The target is a MarR family winged helix-turn-helix transcriptional regulator from an unclassified Bosea.

Target sequence: MKTEDMLIGALLRVPAQAIQRRLIKELNASGFDELRLPHMAVLQFPGPDGVRPGTLAERAGMSKQAMNQLLRSLEASGYIARSDLPGESGARVIRLTERGDAAFSKMVESLRDIEREWRAELGSERFGQLKALLFHVWDSPLAR

Starting minibinder: MLTIEEKEEKYLEKLKKEVEEMKDDEEVREKFNKLSEKEAIDLAMEVASLPGDPRYVLKKLLKQ

Here is the predicted structure of the unmutated complex.
């Protein structure tokens, strides 16, 4: 099979899944043993003011029911906490705890390691061209 | 359609606005203001590429 015959969806999906699996593997190896692939939907949306569970579900493309299950798991393991919004008694938001923040920081470190490895494997020029093409699509109607 | 350079400028302007709105974090504002134009664009693109609230991500990247 020639490379031109491969569908772009497969060319994107396989590396993206490998990246996600590596992120979880490295988080687990760094002492965040409770984290699994679905938890990435929550850990990737930190905010200084917090975020409502419904907003998290919408951003992640998940049902509220599925998101609530993830949130309970993460809360029980100490990665998130609930807090009140200023001036809105009973309206709760999700924030990362110090442990959740540390896990997010490790994820960023791992992503930067992946960048260095891909650059070394493909060469700086070719890697840069790949990213420019992906960025064009990423910030366009094609990605909506 | 915007060119790559125009898209980059769009993300830089978004980041500048975020920094201006972080009045309570003088360290972030000082570090951002010391960046060259190229460094500021690179930071803006990195912030845009990472998931999460840009203010949180910005603080993480500038304080590393």
């Amino acid at each position: 099979m020639k490379t031109e015959d491969m569908l772009i969806g497969a060319l994107l999906r396989v590396p993206a899944q490998a990246i996600q699996r590596r992120l979880i593997k490295e988080l687990n190896a760094s002492g965040f043993d409770e984290l699994r692939l679905p938890h990435m939907a929550v850990l990737q949306f930190p905010g200084p003011d917090g975020v409502r569970p419904g907003t998290l579900a919408e951003r992640a493309g998940m049902s509220k029911q599925a998101m609530n299950q993830l949130l309970r798991s993460l809360e029980a393991s100490g990665y998130i906490a609930r807090s009140d919004l200023p001036g809105e008694s009973g309206a709760r938001v999700i924030r990362l705890t110090e442990r959740g923040d540390a896990a997010f920081s490790k994820m960023v470190e791992s992503l930067r390691d992946i960048e260095r490895e891909w650059r070394a494997e493909l060469g700086s020029e070719r890697f840069g061209q790949l990213k420019a093409l992906l960025f064009h699509v990423w910030d366009s109607p094609l990605a909506r | 359609m915007l060119t790559i350079e125009e898209k980059e400028e769009k993300y830089l302007e978004k980041l500048k606005k975020e920094v201006e709105e972080m009045k309570d974090d003088e360290e972030v504002r000082e570090k951002f203001n010391k960046l060259s134009e190229k460094e500021a664009i690179d930071l803006a693109m990195e912030v845009a590429s990472l998931p999460g609230d840009p203010r949180y991500v910005l603080k993480k990247l500038l304080k590393q």

All structures and outcomes here were computed, and none was tested experimentally.

E9Q with P51G was predicted to make the binder more potent than the start. Binder position 9, in helix 1, made no steady contact either way. Loop residue Pro51 had rested against the target's Gln44, whereas Gly51 only grazed Gln44 and Phe45, and the salt bridge from binder Arg55 to target Asp49 disappeared. Glycine may have relaxed the loop, but the contacts did not explain the gain. This mutant became the working design.

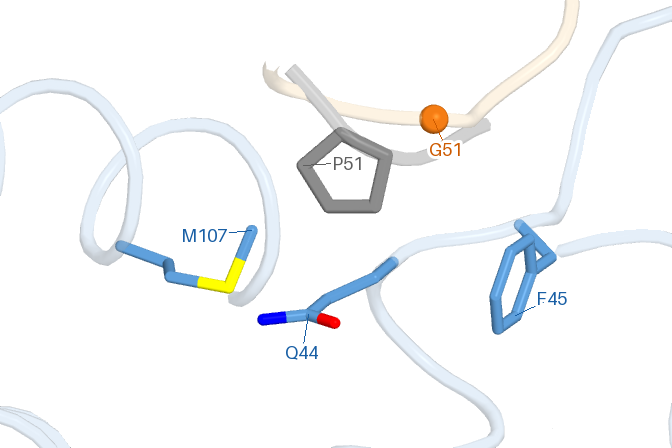
P51G, with the old side chain gray, the new one orange, and target residues Gln44, Phe45 and Met107 blue. The close-ups each come from a single predicted structure, whose polar contacts are dashed; the text goes by what most predictions agree on, which may be fewer bonds.

The E46P, G52Y mutant was modelled to bind far less tightly than the working design, and had no reliable pose. Binder Glu46, in helix 3, had formed a salt bridge with target Arg112, while Gly52 skimmed the target's Gln44–Pro46 loop. Proline could have disrupted the helix, or tyrosine crowded the loop.

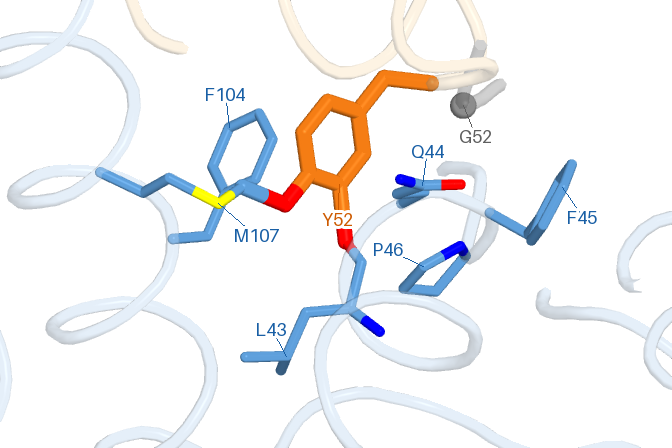
G52Y beside target Gln44, Phe45, Pro46 and Phe104.

With K7A, I41Y and G51E, predicted binding dropped sharply, and the binder could not be placed confidently. Its Lys7, in helix 1, had lain against target Phe135 and Asp139 and hydrogen-bonded to the backbone of His136 and Asp139, a reach alanine lacks. Binder positions 41 and 51 had made little or no contact, though both gained bulk.

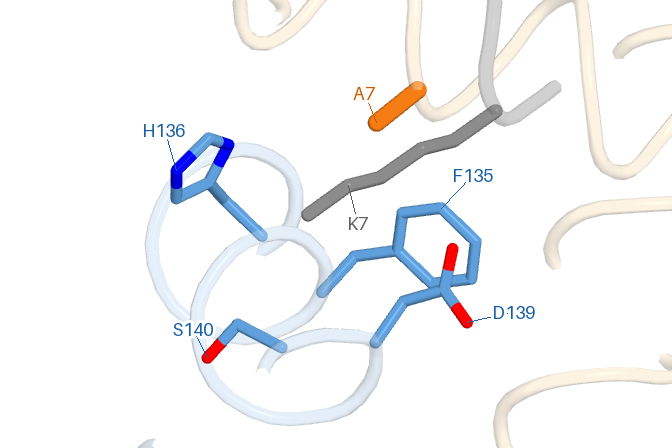
K7A beside target Phe135, His136, Asp139 and Ser140.

I4V with K7Y was computed to be strongly unfavorable, leaving the pose uncertain. Binder Ile4 had nestled against target Ala132, Phe135 and His136. Valine shortened that hydrophobic side chain and tyrosine removed the flexible amine of binder Lys7, so either could have loosened helix 1.

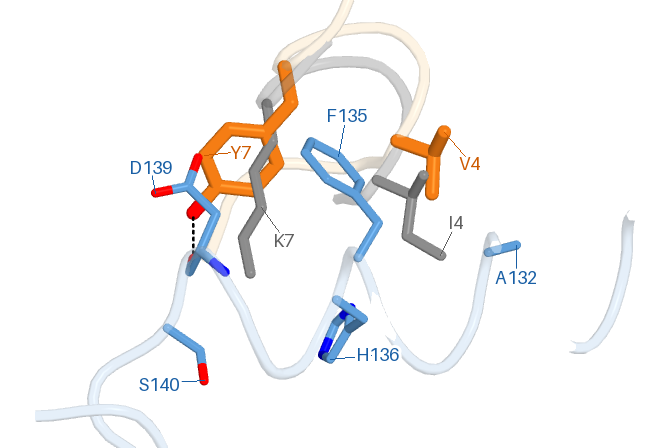
K7Y and I4V near target Ala132, Phe135, His136 and Asp139.

L2M with A48E left predicted potency about equal to the working design's. Binder position 2 only brushed target His136 in both forms, while the longer Glu48, in helix 3, reached further onto target Trp138. Binder Asp53 gained a backbone hydrogen bond with target Gln44, but Gln64 lost its bond to target Arg112. These changes may have cancelled out, and neither mutation was kept.

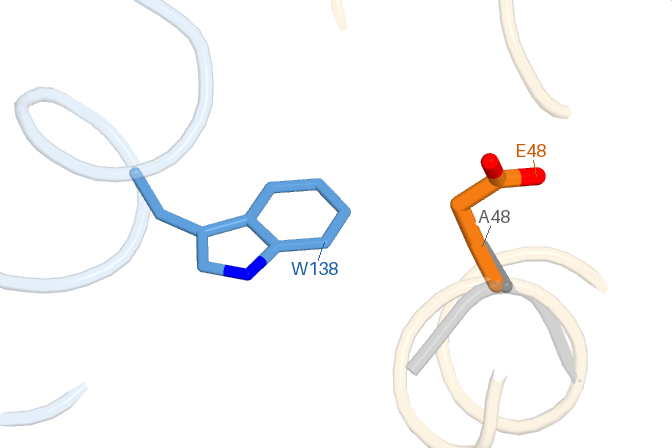
A48E beside target Trp138.

The K7E, G51F mutant was expected to form a much weaker complex, with no dependable pose. Glutamate at binder position 7 would bring negative charge toward target Asp139 and could not donate lysine's hydrogen bonds. Phenylalanine also put a large ring into the binder's glycine-rich loop.

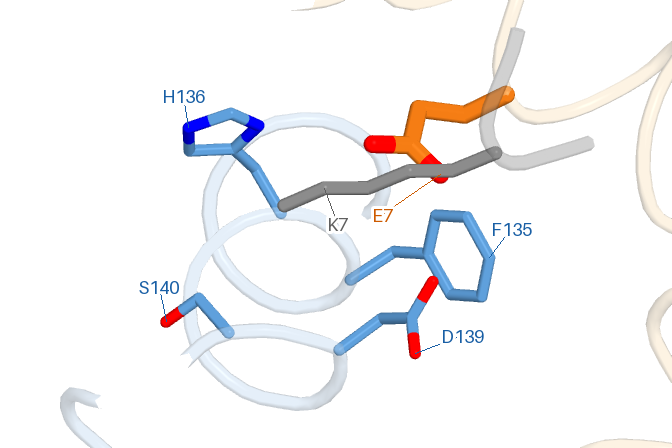
K7E near target His136, Asp139 and Ser140.

Modelled binding fell steeply after E8D, A48G and L50I, and the pose became unreliable. These binder positions had only lightly touched the target: 8 at Phe135, 48 at Trp138, and 50 at Gln44, Val108 and Leu111. Each replacement favors helices less than the original, so the cost may have been structural.

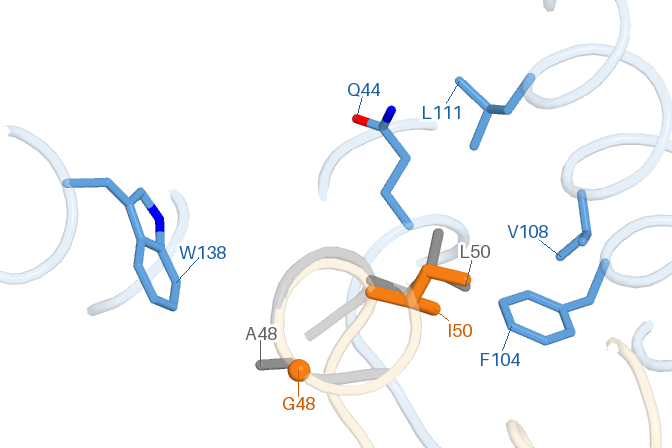
L50I and A48G among target Gln44, Val108, Leu111 and Trp138.

K7Y with E46L was predicted to be unfavorable, and gave no trustworthy pose. It removed both the binder amine that bonded to the target's backbone and the carboxylate that paired with target Arg112. Hydrophobic bulk was probably a poor substitute at one or both sites.

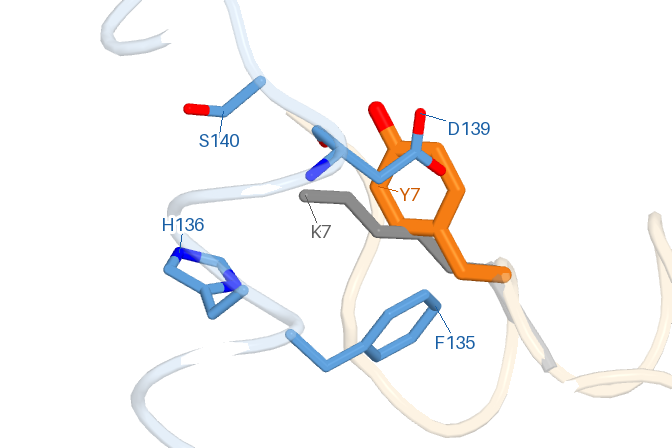
K7Y, laid onto the earlier design's pose, near target Phe135, His136 and Asp139.

E46D with Q64S raised predicted potency. The shorter binder Asp46 formed a salt bridge with target Lys131 instead of Arg112, despite lying near the like-charged Glu115. Ser64, at the binder's C-terminus, bonded to target Arg112 through its backbone. Binder Ala48 settled onto target Phe135 and Trp138, while Ile4 and Lys7 left Phe135 and Lys7 leaned on target His136. This suggested a better seating of the whole binder, and the mutant became the working design.

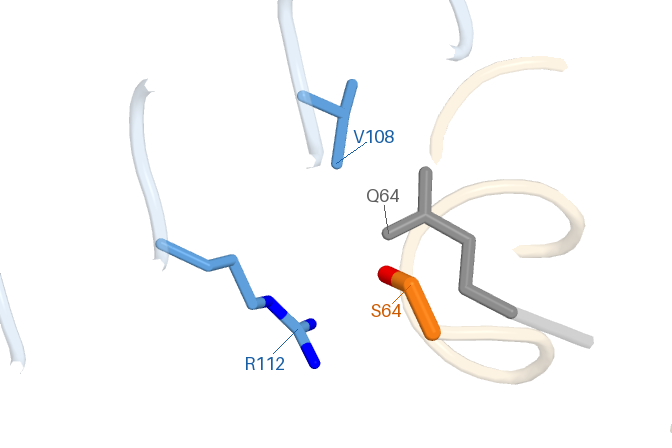
Q64S near target Val108 and Arg112, with the old binder laid onto the new pose.

The K7I, D53V mutant was computed to bind far more weakly than this working design, without a credible pose. Isoleucine could not supply binder Lys7's hydrogen bonds to target His136 and Asp139. Valine removed a charge near target Asp49, but its branching may have disturbed the backbone bond between the binder's loop and target Gln44.

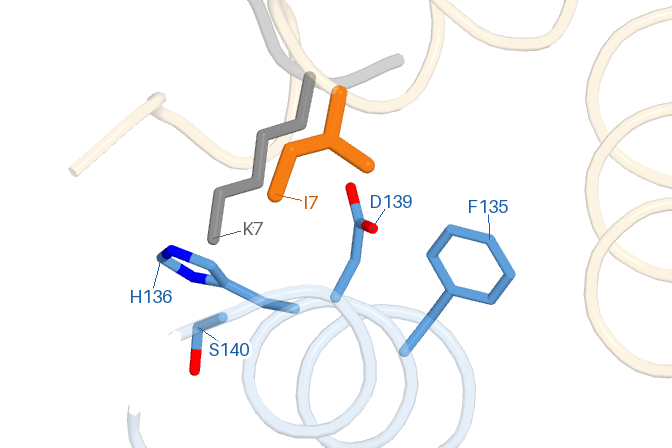
K7I beside target Phe135, His136 and Asp139.

K7L with D53E moved predicted binding downward. Binder Leu7 still lay against target His136 and Asp139 but made no hydrogen bonds. Glu53 kept the backbone bond to target Gln44 and added contact with Gly47 and Pro48, and binder Leu2 gained a backbone bond to target His136. These additions apparently did not make up for the lost amine.

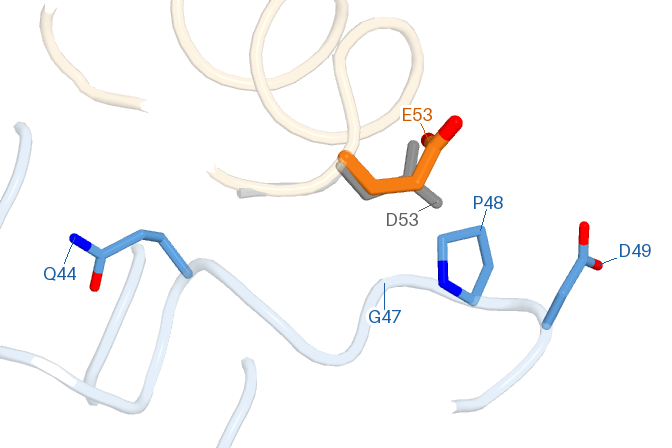
D53E beside target Gln44, Gly47, Pro48 and Asp49.

D46E, L61A and S64Q together were strongly unfavorable in the model. Binder Glu46 returned from target Lys131 to Arg112, and Ala48 lost its hold on target Phe135 and Trp138. In the binder's helix 4, Leu61 had packed against target Arg112 and bonded to it through the backbone, whereas Ala61 scarcely reached it. Gln64 found no steady partner. The earlier seating seemed to have returned, with less support from helix 4.

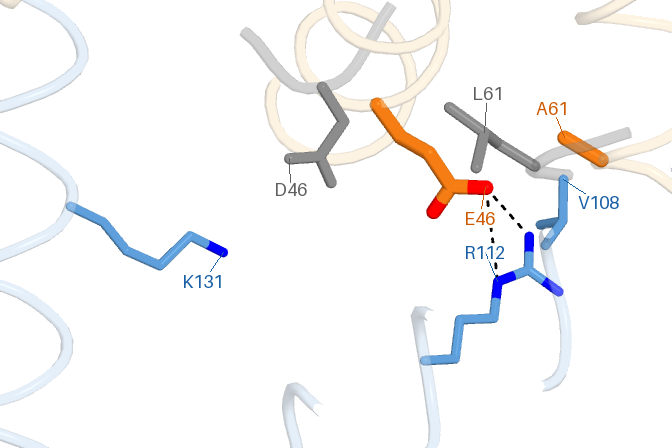
D46E and L61A near target Val108, Arg112 and Lys131.

K7R with D53P was predicted to make the binder far less potent. Binder Arg7 kept hydrogen bonds to target His136 and Asp139 and added a salt bridge to Asp139. Pro53 touched target Gly47 and Asp49 but lost the backbone bond to Gln44, and binder Ser49 left target Phe135. Proline, rigid and lacking an amide hydrogen, was the likelier cause, though it was not tested alone.

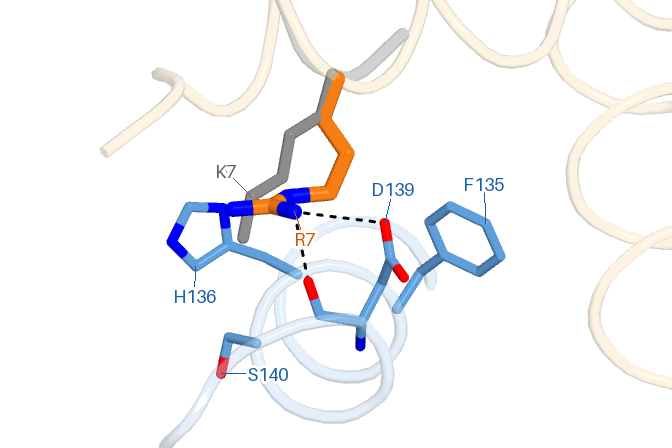
K7R among target Phe135, His136, Asp139 and Ser140.

The T3H, K60Q mutant was modelled to bind less tightly. Binder position 3 lost only a glancing contact with target His136. In helix 4, Gln60 still rested on target Phe104 but lacked Lys60's salt bridge to Asp101 and hydrogen bond to Ser105, suggesting that the charged tip mattered.

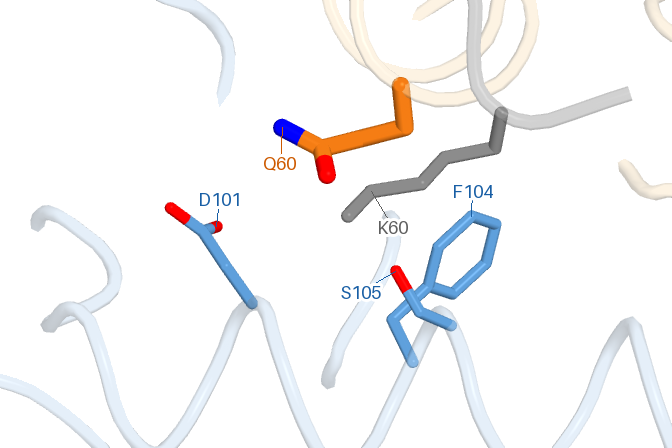
K60Q near target Asp101, Phe104 and Ser105.

Computed binding declined sharply with Y11K and Y56F. Binder Lys11 stayed on target Phe135 but traded the tyrosine's packing and hydrogen bond at Asp139 for a salt bridge. Phe56, in helix 4, stayed against target Asp101 and Phe104 but lost the hydrogen bond to Asp101 and contact with Gly47 and Leu96. Tyrosine's pairing of ring and hydroxyl probably mattered at one or both positions.

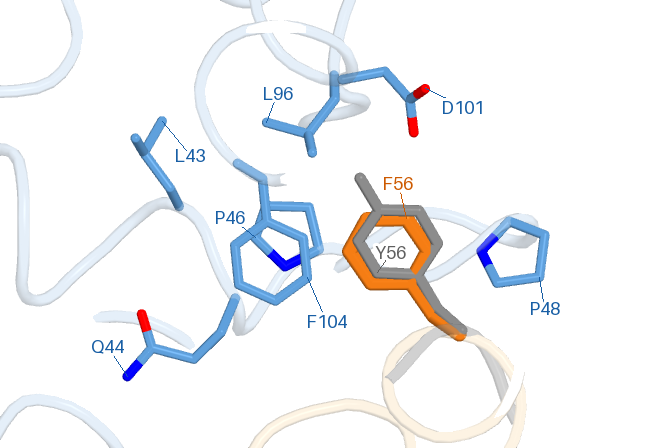
Y56F among target Gln44, Leu96, Asp101 and Phe104.

K7A, D53E and L61E were predicted to be highly unfavorable, with no convincing pose. The binder lost Lys7's amine and the leucine that had packed on target Arg112. Glu53 had preserved its backbone bond in an earlier mutant, so the other mutations were more suspect.

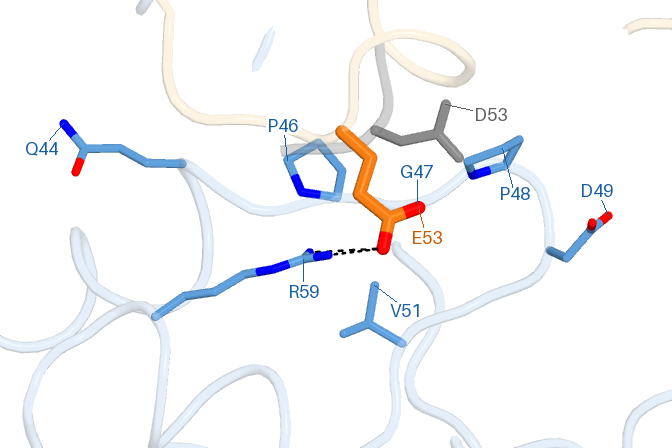
D53E near target Gln44, Pro48, Asp49 and Arg59.

E18T, E26P and S64Q increased predicted potency, and all were kept. Binder positions 18 and 26, in helices 1 and 2, made no steady contact before or after. Gln64 retained the backbone bond to target Arg112, packed on Ser105 and Val108, and hydrogen-bonded to Ser105's side chain and backbone. Binder Arg55 met target Pro48 and regained its salt bridge to Asp49. S64Q had found no steady partner alongside D46E and L61A, so its value probably depended on its surroundings.

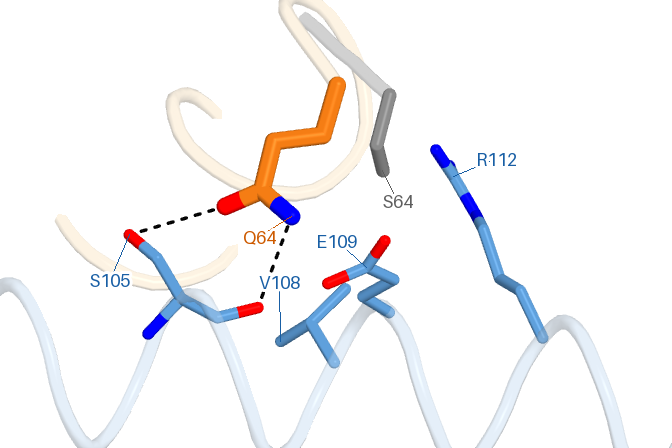
S64Q beside target Ser105, Val108, Glu109 and Arg112.

That mutant was the best overall, with a confidently modelled interface and far stronger predicted binding than the start. It carried E9Q, E18T, E26P, E46D and P51G.

Final sequence: MLTIEEKEQKYLEKLKKTVEEMKDDPEVREKFNKLSEKEAIDLAMDVASLGGDPRYVLKKLLKQ

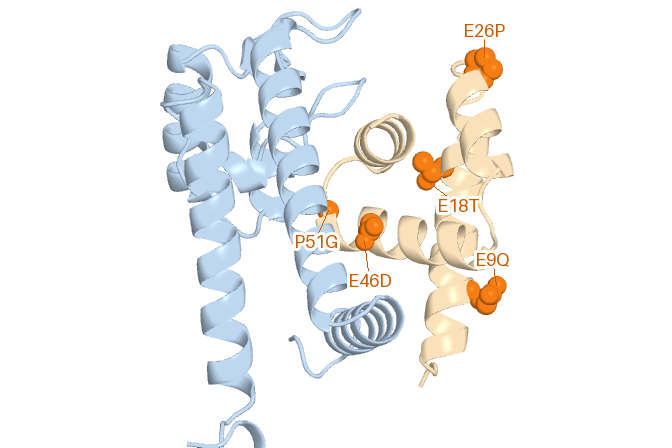
The final complex, with the target pale blue, the binder pale orange, and side chains that differ from the start as orange spheres.

The predictions favored side chains that both pack and hydrogen-bond, although no mutation was tested alone. Against target Phe135, His136, Trp138 and Asp139, they favored binder Lys7 and Tyr11, supported by hydrophobic Ile4 and Met45, positive Lys10, and small Ala48 and Ser49. Against the target helix running from Asp101 to Arg112, they favored Tyr56, positive Lys60, hydrophobic Leu61 and the long, polar Gln64. They also favored a short acid at binder position 46 for target Lys131, Arg55 for target Asp49, and a glycine-rich loop whose residue 53 could bond to the backbone of target Gln44.

Every mutant that replaced binder Lys7 fared worse in the model. The predictions also argued against proline at binder positions 46 or 53, bulk at 51 or 52, and giving up Tyr11, Tyr56, Lys60 or Leu61.